# Mutating a nanobody against ribosomal protein bS20

The target is small ribosomal subunit protein bS20 from Dadabacteria bacterium.

Target sequence: MGLRTKSAQKKHRQNLKRRERNRFVTSTLKTKIKRYSEVVENEDIEQSQTLLKELVSLTDKAATKGVIHKKKASRYVSRFSKKLSDLSQSAGS

Starting nanobody, numbered sequentially along the chain: QVQLQESGGGLVQPGGSLRLSCAASGSVSSIDFNGWYRQPPGKQREWVATITRSGTTYYADSVKGRFAISRDNAKNTVYLQMNDLKPEDTAVYYCNAFHGTGISWGQGTQVTVSS

Predicted complex (target, then binder):
Amino acid sequence: MGLRTKSAQKKHRQNLKRRERNRFVTSTLKTKIKRYSEVVENEDIEQSQTLLKELVSLTDKAATKGVIHKKKASRYVSRFSKKLSDLSQSAGS
Amino acid sequence: QVQLQESGGGLVQPGGSLRLSCAASGSVSSIDFNGWYRQPPGKQREWVATITRSGTTYYADSVKGRFAISRDNAKNTVYLQMNDLKPEDTAVYYCNAFHGTGISWGQGTQVTVSS
């Protein structure tokens, strides 16, 4: 009885910590997505490349941890990669 | 500095398969992720697939289920297996690598899907 009660309290605390971490990860991702969009609009190719690298890493990590669904991560990577590709048509040649 | 060389392009009939290779040299340990892109005739370059350092793969909707990106770390080579090829897959295919000092691109390899 007491062990199940303490186990239930521990599980509740762990769920609260997980929800808080997930909110932080999602908020961080949203902030970086906004910054990336601004930098791409300013046609700053080098900063756009740096931010894309960070965004792909964060998105992949979030999907691996289950913070976002794999389908959402795929849509994000697609959108980010397309934006940079459109901007840097001359960078690869 | 990272250098990339694509190979494996060619002419293939609809429904056929090709395997593209992207060999990396130089500072290869600094590579964070690799991608494949393509530029169809008269169109802008578009993203096809990405493989991350952890090995996770991502695909454009137009190629999901038909294309597979993979990596052989011992050979420093990234592959794009292209199955069930269609005429709209005709393009110059480029690989890239995002690394500590920026992005490196290959020179491209032509893939033509025509009957």

All structures here are predicted, and every binding outcome is computed from them rather than measured.

## The CDR3 and CDR2 loops

What does H99W/G102H do in the binder's CDR3, where H99 only grazes target K53 and G102 grazes target Q49?

Result: The pair is predicted to be harmless but no gain, so the starting design remains the parent. Neither larger side chain finds a lasting contact, which may be why the added bulk matters little.

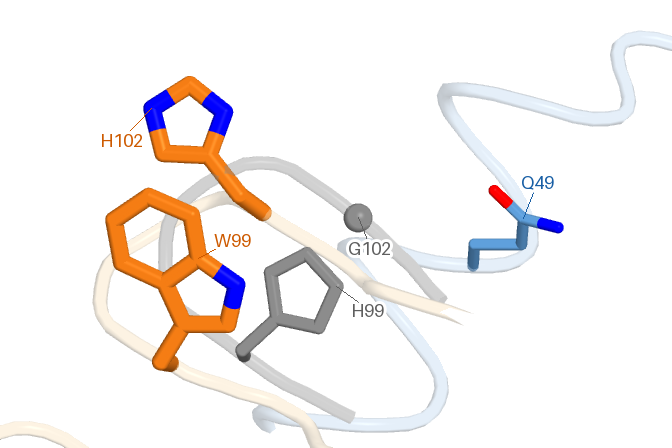
H99W/G102H is shown near target Q49, with old side chains gray, new ones orange and target residues blue. Each close-up shows one of several predicted models, with close polar atoms joined by dashes; a bond that most other predictions lack is treated as absent in the text.

How does T56S/T57E/T101S fare? Binder T56 packs against and hydrogen-bonds to target D60, T57 brushes target K70, and T101 has no steady partner.

Result: The mutant comes out ahead in the prediction and becomes the parent. S56 keeps the hydrogen bond without the packing, while E57 and S101 make no stable contact. These contacts do not explain the gain.

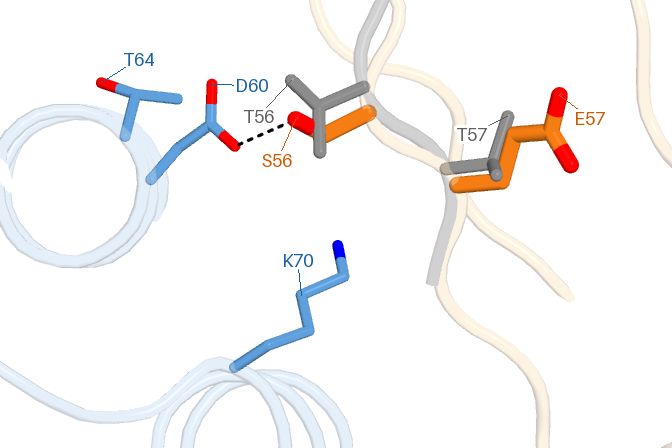
T56S/T57E is shown with target D60, T64 and K70.

What follows from F98M/G102R, given that binder F98 rests on target L52, K53 and L84, while G102 holds no contact?

Result: This mutant is predicted to bind far better and is the new parent. M98 lies against target Q49, L52 and K53, and R102 just reaches Q49. Binder R45 gains a hydrogen bond to target S85, and binder E57 a backbone bond to target K70. Flexible methionine may seat the nanobody better than a rigid ring, although the two mutations are not tested separately.

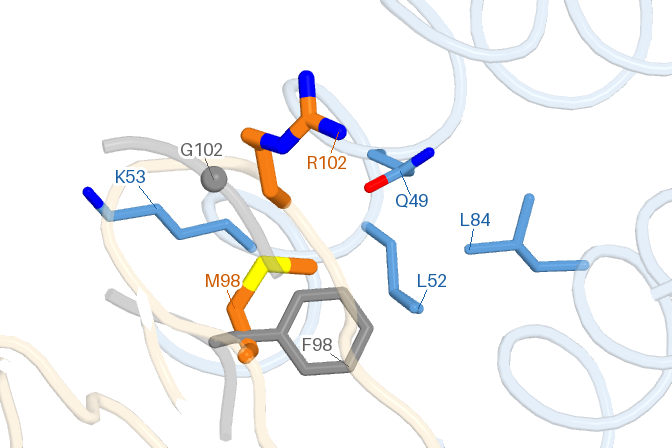
F98M/G102R appears beside target Q49, L52, K53 and L84.

What about S54T/I103G? Binder S54 hydrogen-bonds to target D60, while I103 packs against target Q49 and L84 and forms a backbone hydrogen bond to Q49.

Result: The pair is expected to hurt greatly, and the parent stays. T54 still bonds to D60, but G103 hardly meets Q49, and the hydrogen bonds from binder Q39 and R45 to target Q89 and S85 disappear. Losing isoleucine's hydrophobic packing seems the likelier cause.

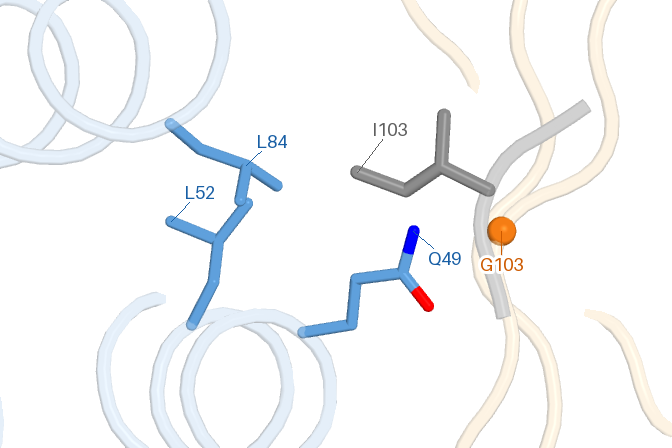
I103G is drawn with target Q49, L52 and L84.

## Around target K53 and D60

How does Y58H/M98K compare with the parent? Binder Y58 hydrogen-bonds to target D60 and lies across D60, K70, A73, S74 and V77; binder M98 contacts target Q49, L52 and K53.

Result: It underperforms badly in silico and is dropped. No reliable pose emerges, so its contacts are unknown. Histidine lacks tyrosine's reach, and lysine would bring a positive charge near target K53; either could be responsible.

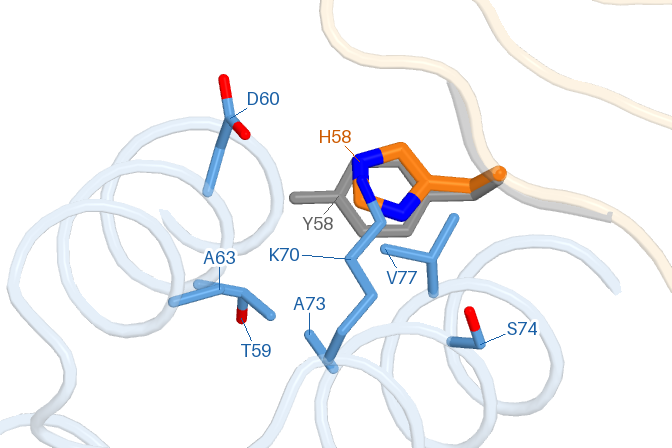
Y58H, overlaid on the parent's pose, is shown with target D60, K70, A73, S74 and V77.

What happens with D32Q/Y59L, when binder D32 forms a salt bridge with target K53 and Y59 only skims target S74?

Result: The mutant is predicted to bind far worse and is set aside. Q32 still leans on K53, but a neutral amide cannot keep the salt bridge, and L59 has no steady contact. The missing charge pair is a plausible cause, though the change at 59 may contribute.

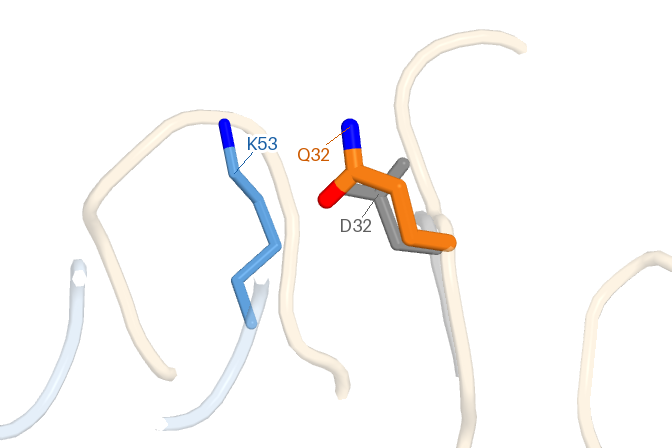
D32Q is shown next to target K53.

What is the effect of E57T/M98Q? Binder E57 bonds through its backbone to target K70, and M98 sits against target Q49, L52 and K53.

Result: The mutant falls far behind in the prediction, leaving the parent unchanged. T57 preserves the backbone bond. Q98 contacts K53 and hydrogen-bonds to the backbone of Q49 but gives up L52, suggesting that a polar bond is a poor substitute for nonpolar packing here.

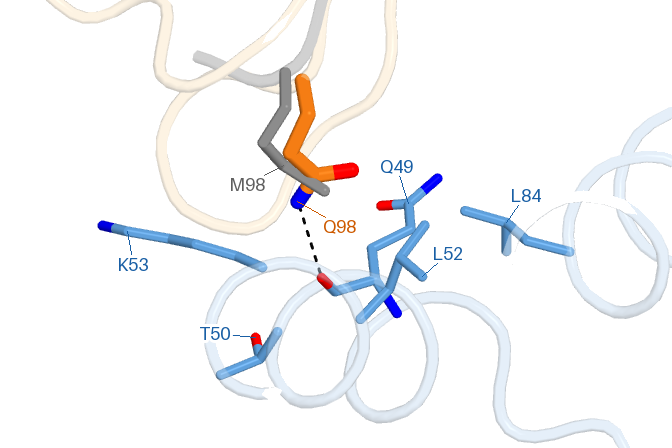
M98Q appears among target Q49, T50, L52, K53 and L84.

What if S56T/M98F/S101T restores three starting residues? In the parent, S56 bonds to target D60, M98 spans target Q49, L52 and K53, and S101 rests on target T50.

Result: The reversal is predicted to be very harmful and is not kept. T56 retains its bond, T101 makes only glancing contact, and F98 packs against target L52 and L84. Binder I103 loses its backbone bond to Q49, so the ring may displace CDR3. R102 is still present, so it is apparently not enough to sustain the earlier gain.

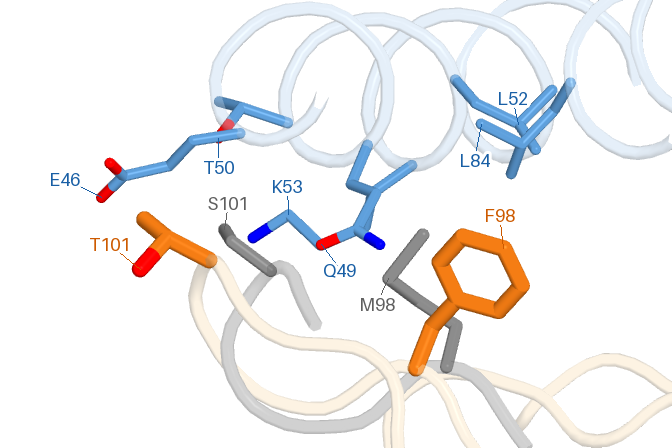
M98F/S101T is drawn with target Q49, T50, L52, K53 and L84.

Where does T50V/S56T lead? The binder's own T50 lightly touches target V77 and S81, and its S56 hydrogen-bonds to target D60.

Result: This mutant underperforms in silico, and the parent stands. V50 grazes V77 and T56 keeps the D60 bond, but binder Q39, R45 and E57 lose their hydrogen bonds to the target. A small shift in seating is possible; the local contacts do not say which mutation matters.

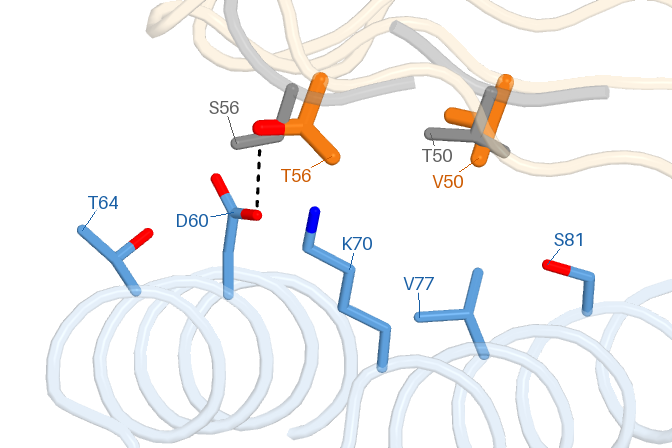
Binder T50V/S56T is shown with target D60, T64, K70, V77 and S81.

## The target helix from Q49 to D60

What do the longer side chains of S101R/I103M do? Binder S101 touches target T50, while I103 packs against target Q49 and L84 and has a backbone bond to Q49.

Result: The pair is expected to hurt and is discarded. R101 stays on target T50, whereas M103 keeps only the Q49 packing. Branched isoleucine may fill the space between Q49 and L84 better than methionine does.

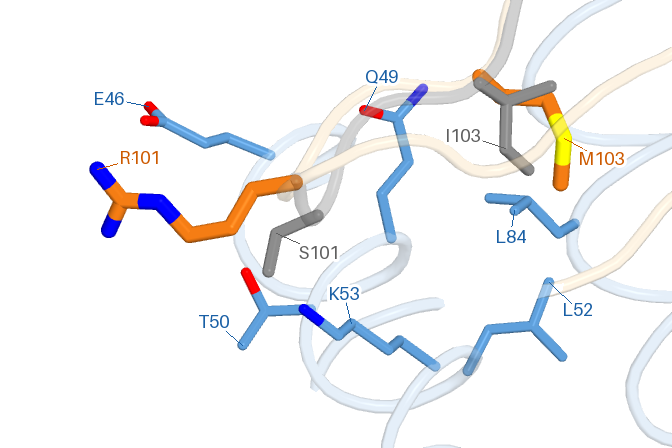
S101R/I103M appears with target Q49, T50 and L84 and their neighbours.

How does F33L/M98Q/R102Y turn out? Binder F33 covers target L52 and V56, M98 meets target Q49, L52 and K53, and R102 brushes Q49.

Result: Predicted binding is far worse, so the parent is retained. L33 contacts target K53 and V56, Q98 keeps only K53, and Y102 has no lasting partner. Neither position 33 nor 98 now covers target L52, a plausible cost, though the three effects cannot be separated.

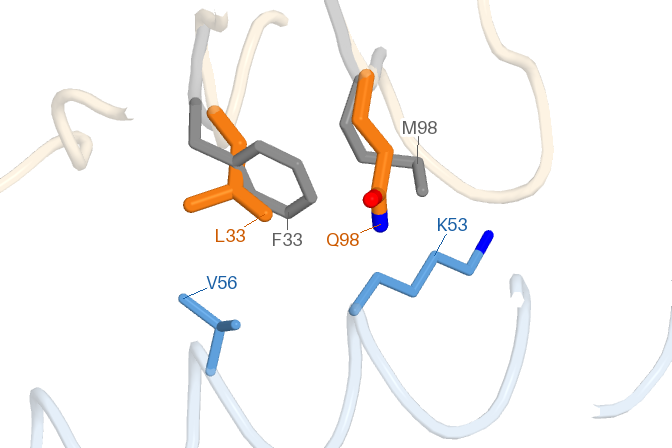
F33L/M98Q is shown near target K53 and V56, with the parent overlaid on the mutant's pose.

What comes of E57T/M98L, which changes the binder residue backbone-bonded to target K70 and the methionine lying on target Q49, L52 and K53?

Result: It comes out far behind in the prediction and is not adopted. T57 holds the backbone bond, but L98 packs against K53 alone. Hydrophobicity may be insufficient without methionine's unbranched reach, although a cost from E57T cannot be excluded.

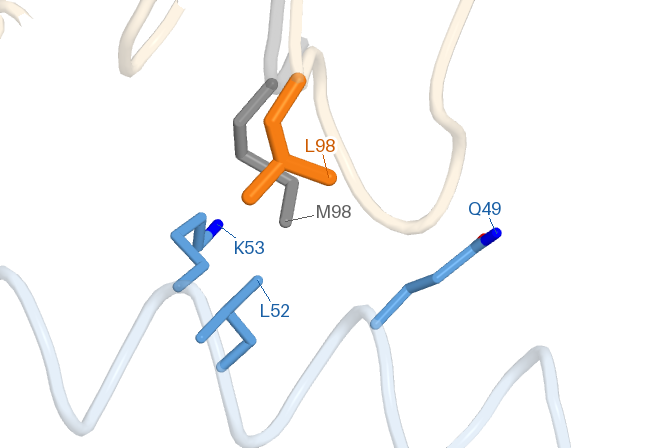
M98L is drawn beside target Q49, L52 and K53.

What does T52V/H99A change? Binder T52 both packs against and hydrogen-bonds to target D60, while H99 has no stable contact.

Result: The mutant outperforms in silico and takes over as parent. V52 keeps the packing without the bond, A99 stays out of steady contact, and binder W105 now rests on target S85. The hydroxyl at 52 may be dispensable because binder S54, S56 and Y58 already bond to D60, but the source of the gain is unclear.

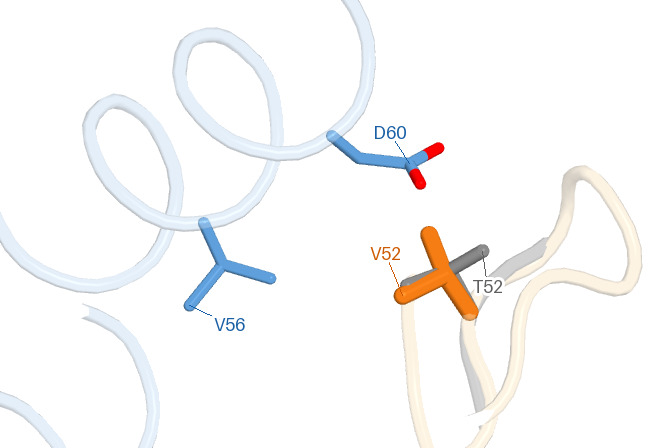
T52V is shown with target V56 and D60.

And S54Q/S101L, where binder S54 hydrogen-bonds to target D60 and S101 now only skims target Q49, T50 and K53?

Result: The prediction puts it about level with the parent, which is kept. Q54 scarcely reaches D60 and binder V52 loses its packing there, while L101 settles on target T50. The changes may offset each other, or each may matter little.

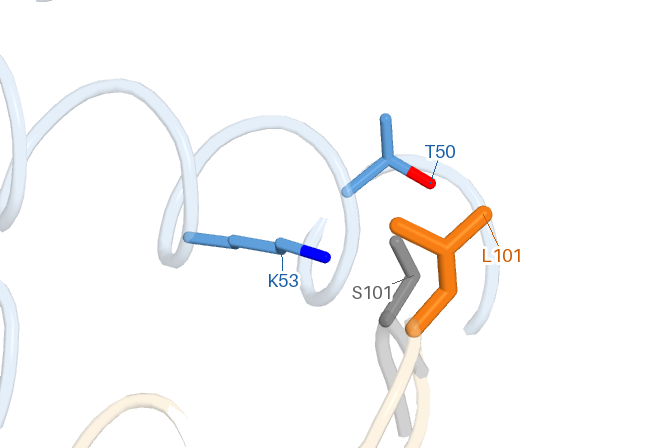
S101L appears next to target T50 and K53.

How does Y59S/R102L/I103N perform? Binder Y59 grazes target S74, R102 grazes target Q49, and I103 contacts target Q49 and L84, with a backbone bond to Q49.

Result: The combination is predicted to be strongly harmful and is left behind. S59 and L102 remain marginal, and N103 keeps only the Q49 packing. The salt bridge from binder D32 to target K53 also goes. As with glycine and methionine at 103, losing L84 and the backbone bond may account for part of the drop.

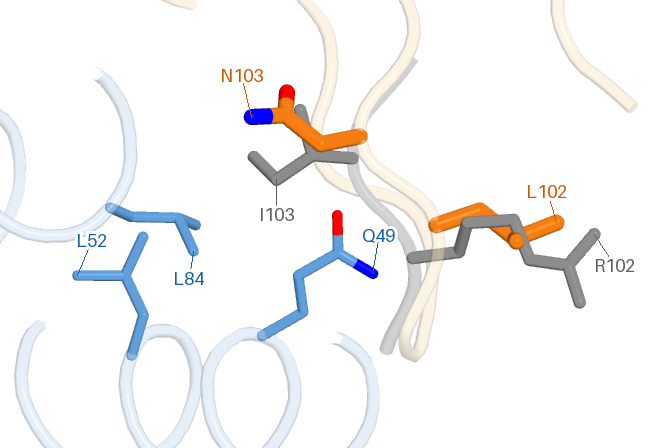
R102L/I103N is drawn with target Q49, L52 and L84.

What happens under V52T/M98V, with binder V52 resting on target D60 and M98 on target Q49, L52 and K53?

Result: The mutant is predicted to bind far worse, and the parent holds. T52 regains its D60 hydrogen bond, but V98 merely brushes K53, and binder Q39 and R45 lose their bonds. Earlier parents carry T52, so valine's short reach at 98 probably adds to any cost of that reversal.

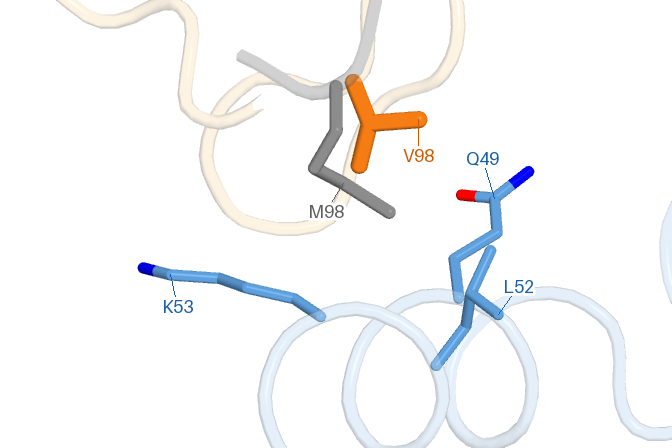
M98V is shown beside target Q49, L52 and K53.

## The whole interface

The best design carries T52V/T56S/T57E/F98M/H99A/T101S/G102R. It is predicted to bind far better than the starting nanobody, with a confidently modelled interface.

Final sequence: QVQLQESGGGLVQPGGSLRLSCAASGSVSSIDFNGWYRQPPGKQREWVATIVRSGSEYYADSVKGRFAISRDNAKNTVYLQMNDLKPEDTAVYYCNAMAGSRISWGQGTQVTVSS

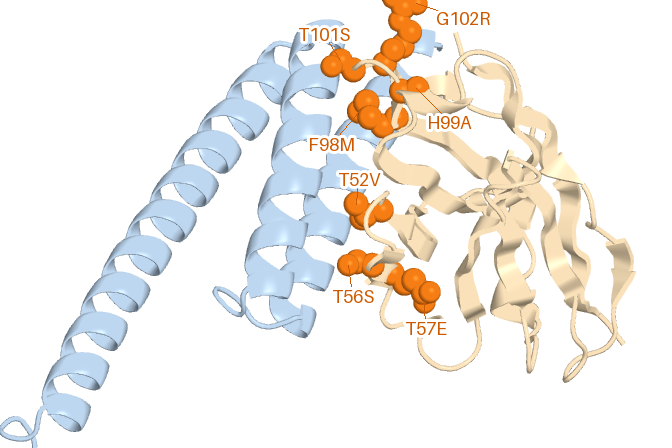
The final complex has the target in pale blue, the binder in pale orange and the side chains that differ from the start as orange spheres.

What does this target want from a binder?

The predictions favor closely fitted nonpolar side chains around target Q49, L52, V56 and L84: methionine at binder position 98, isoleucine at 103 and phenylalanine at 33. Beside them, they favor acidic D32 opposite target K53. Around target D60, the preferred binder has Y58 lying across the surface, small hydroxyl residues at 54 and 56, and valine at 52, though the bond from 54 appears expendable.

The binder's framework also carries contacts, none tested by mutation. Its aromatic Y37, W47 and W105 cover the target helix from V77 to S85, while its Q39 and R45 hydrogen-bond to target Q89 and S85. Many underperforming mutants lose those bonds.

The predictions disfavor mutants with an aromatic, branched, polar or charged residue at binder position 98, and those that give up I103, Y58 or the charge of D32. Bulk at 99 and 102 shows no consistent benefit. Since every mutant combines mutations, these preferences are inferences, best supported by the recurring patterns at 98 and 103.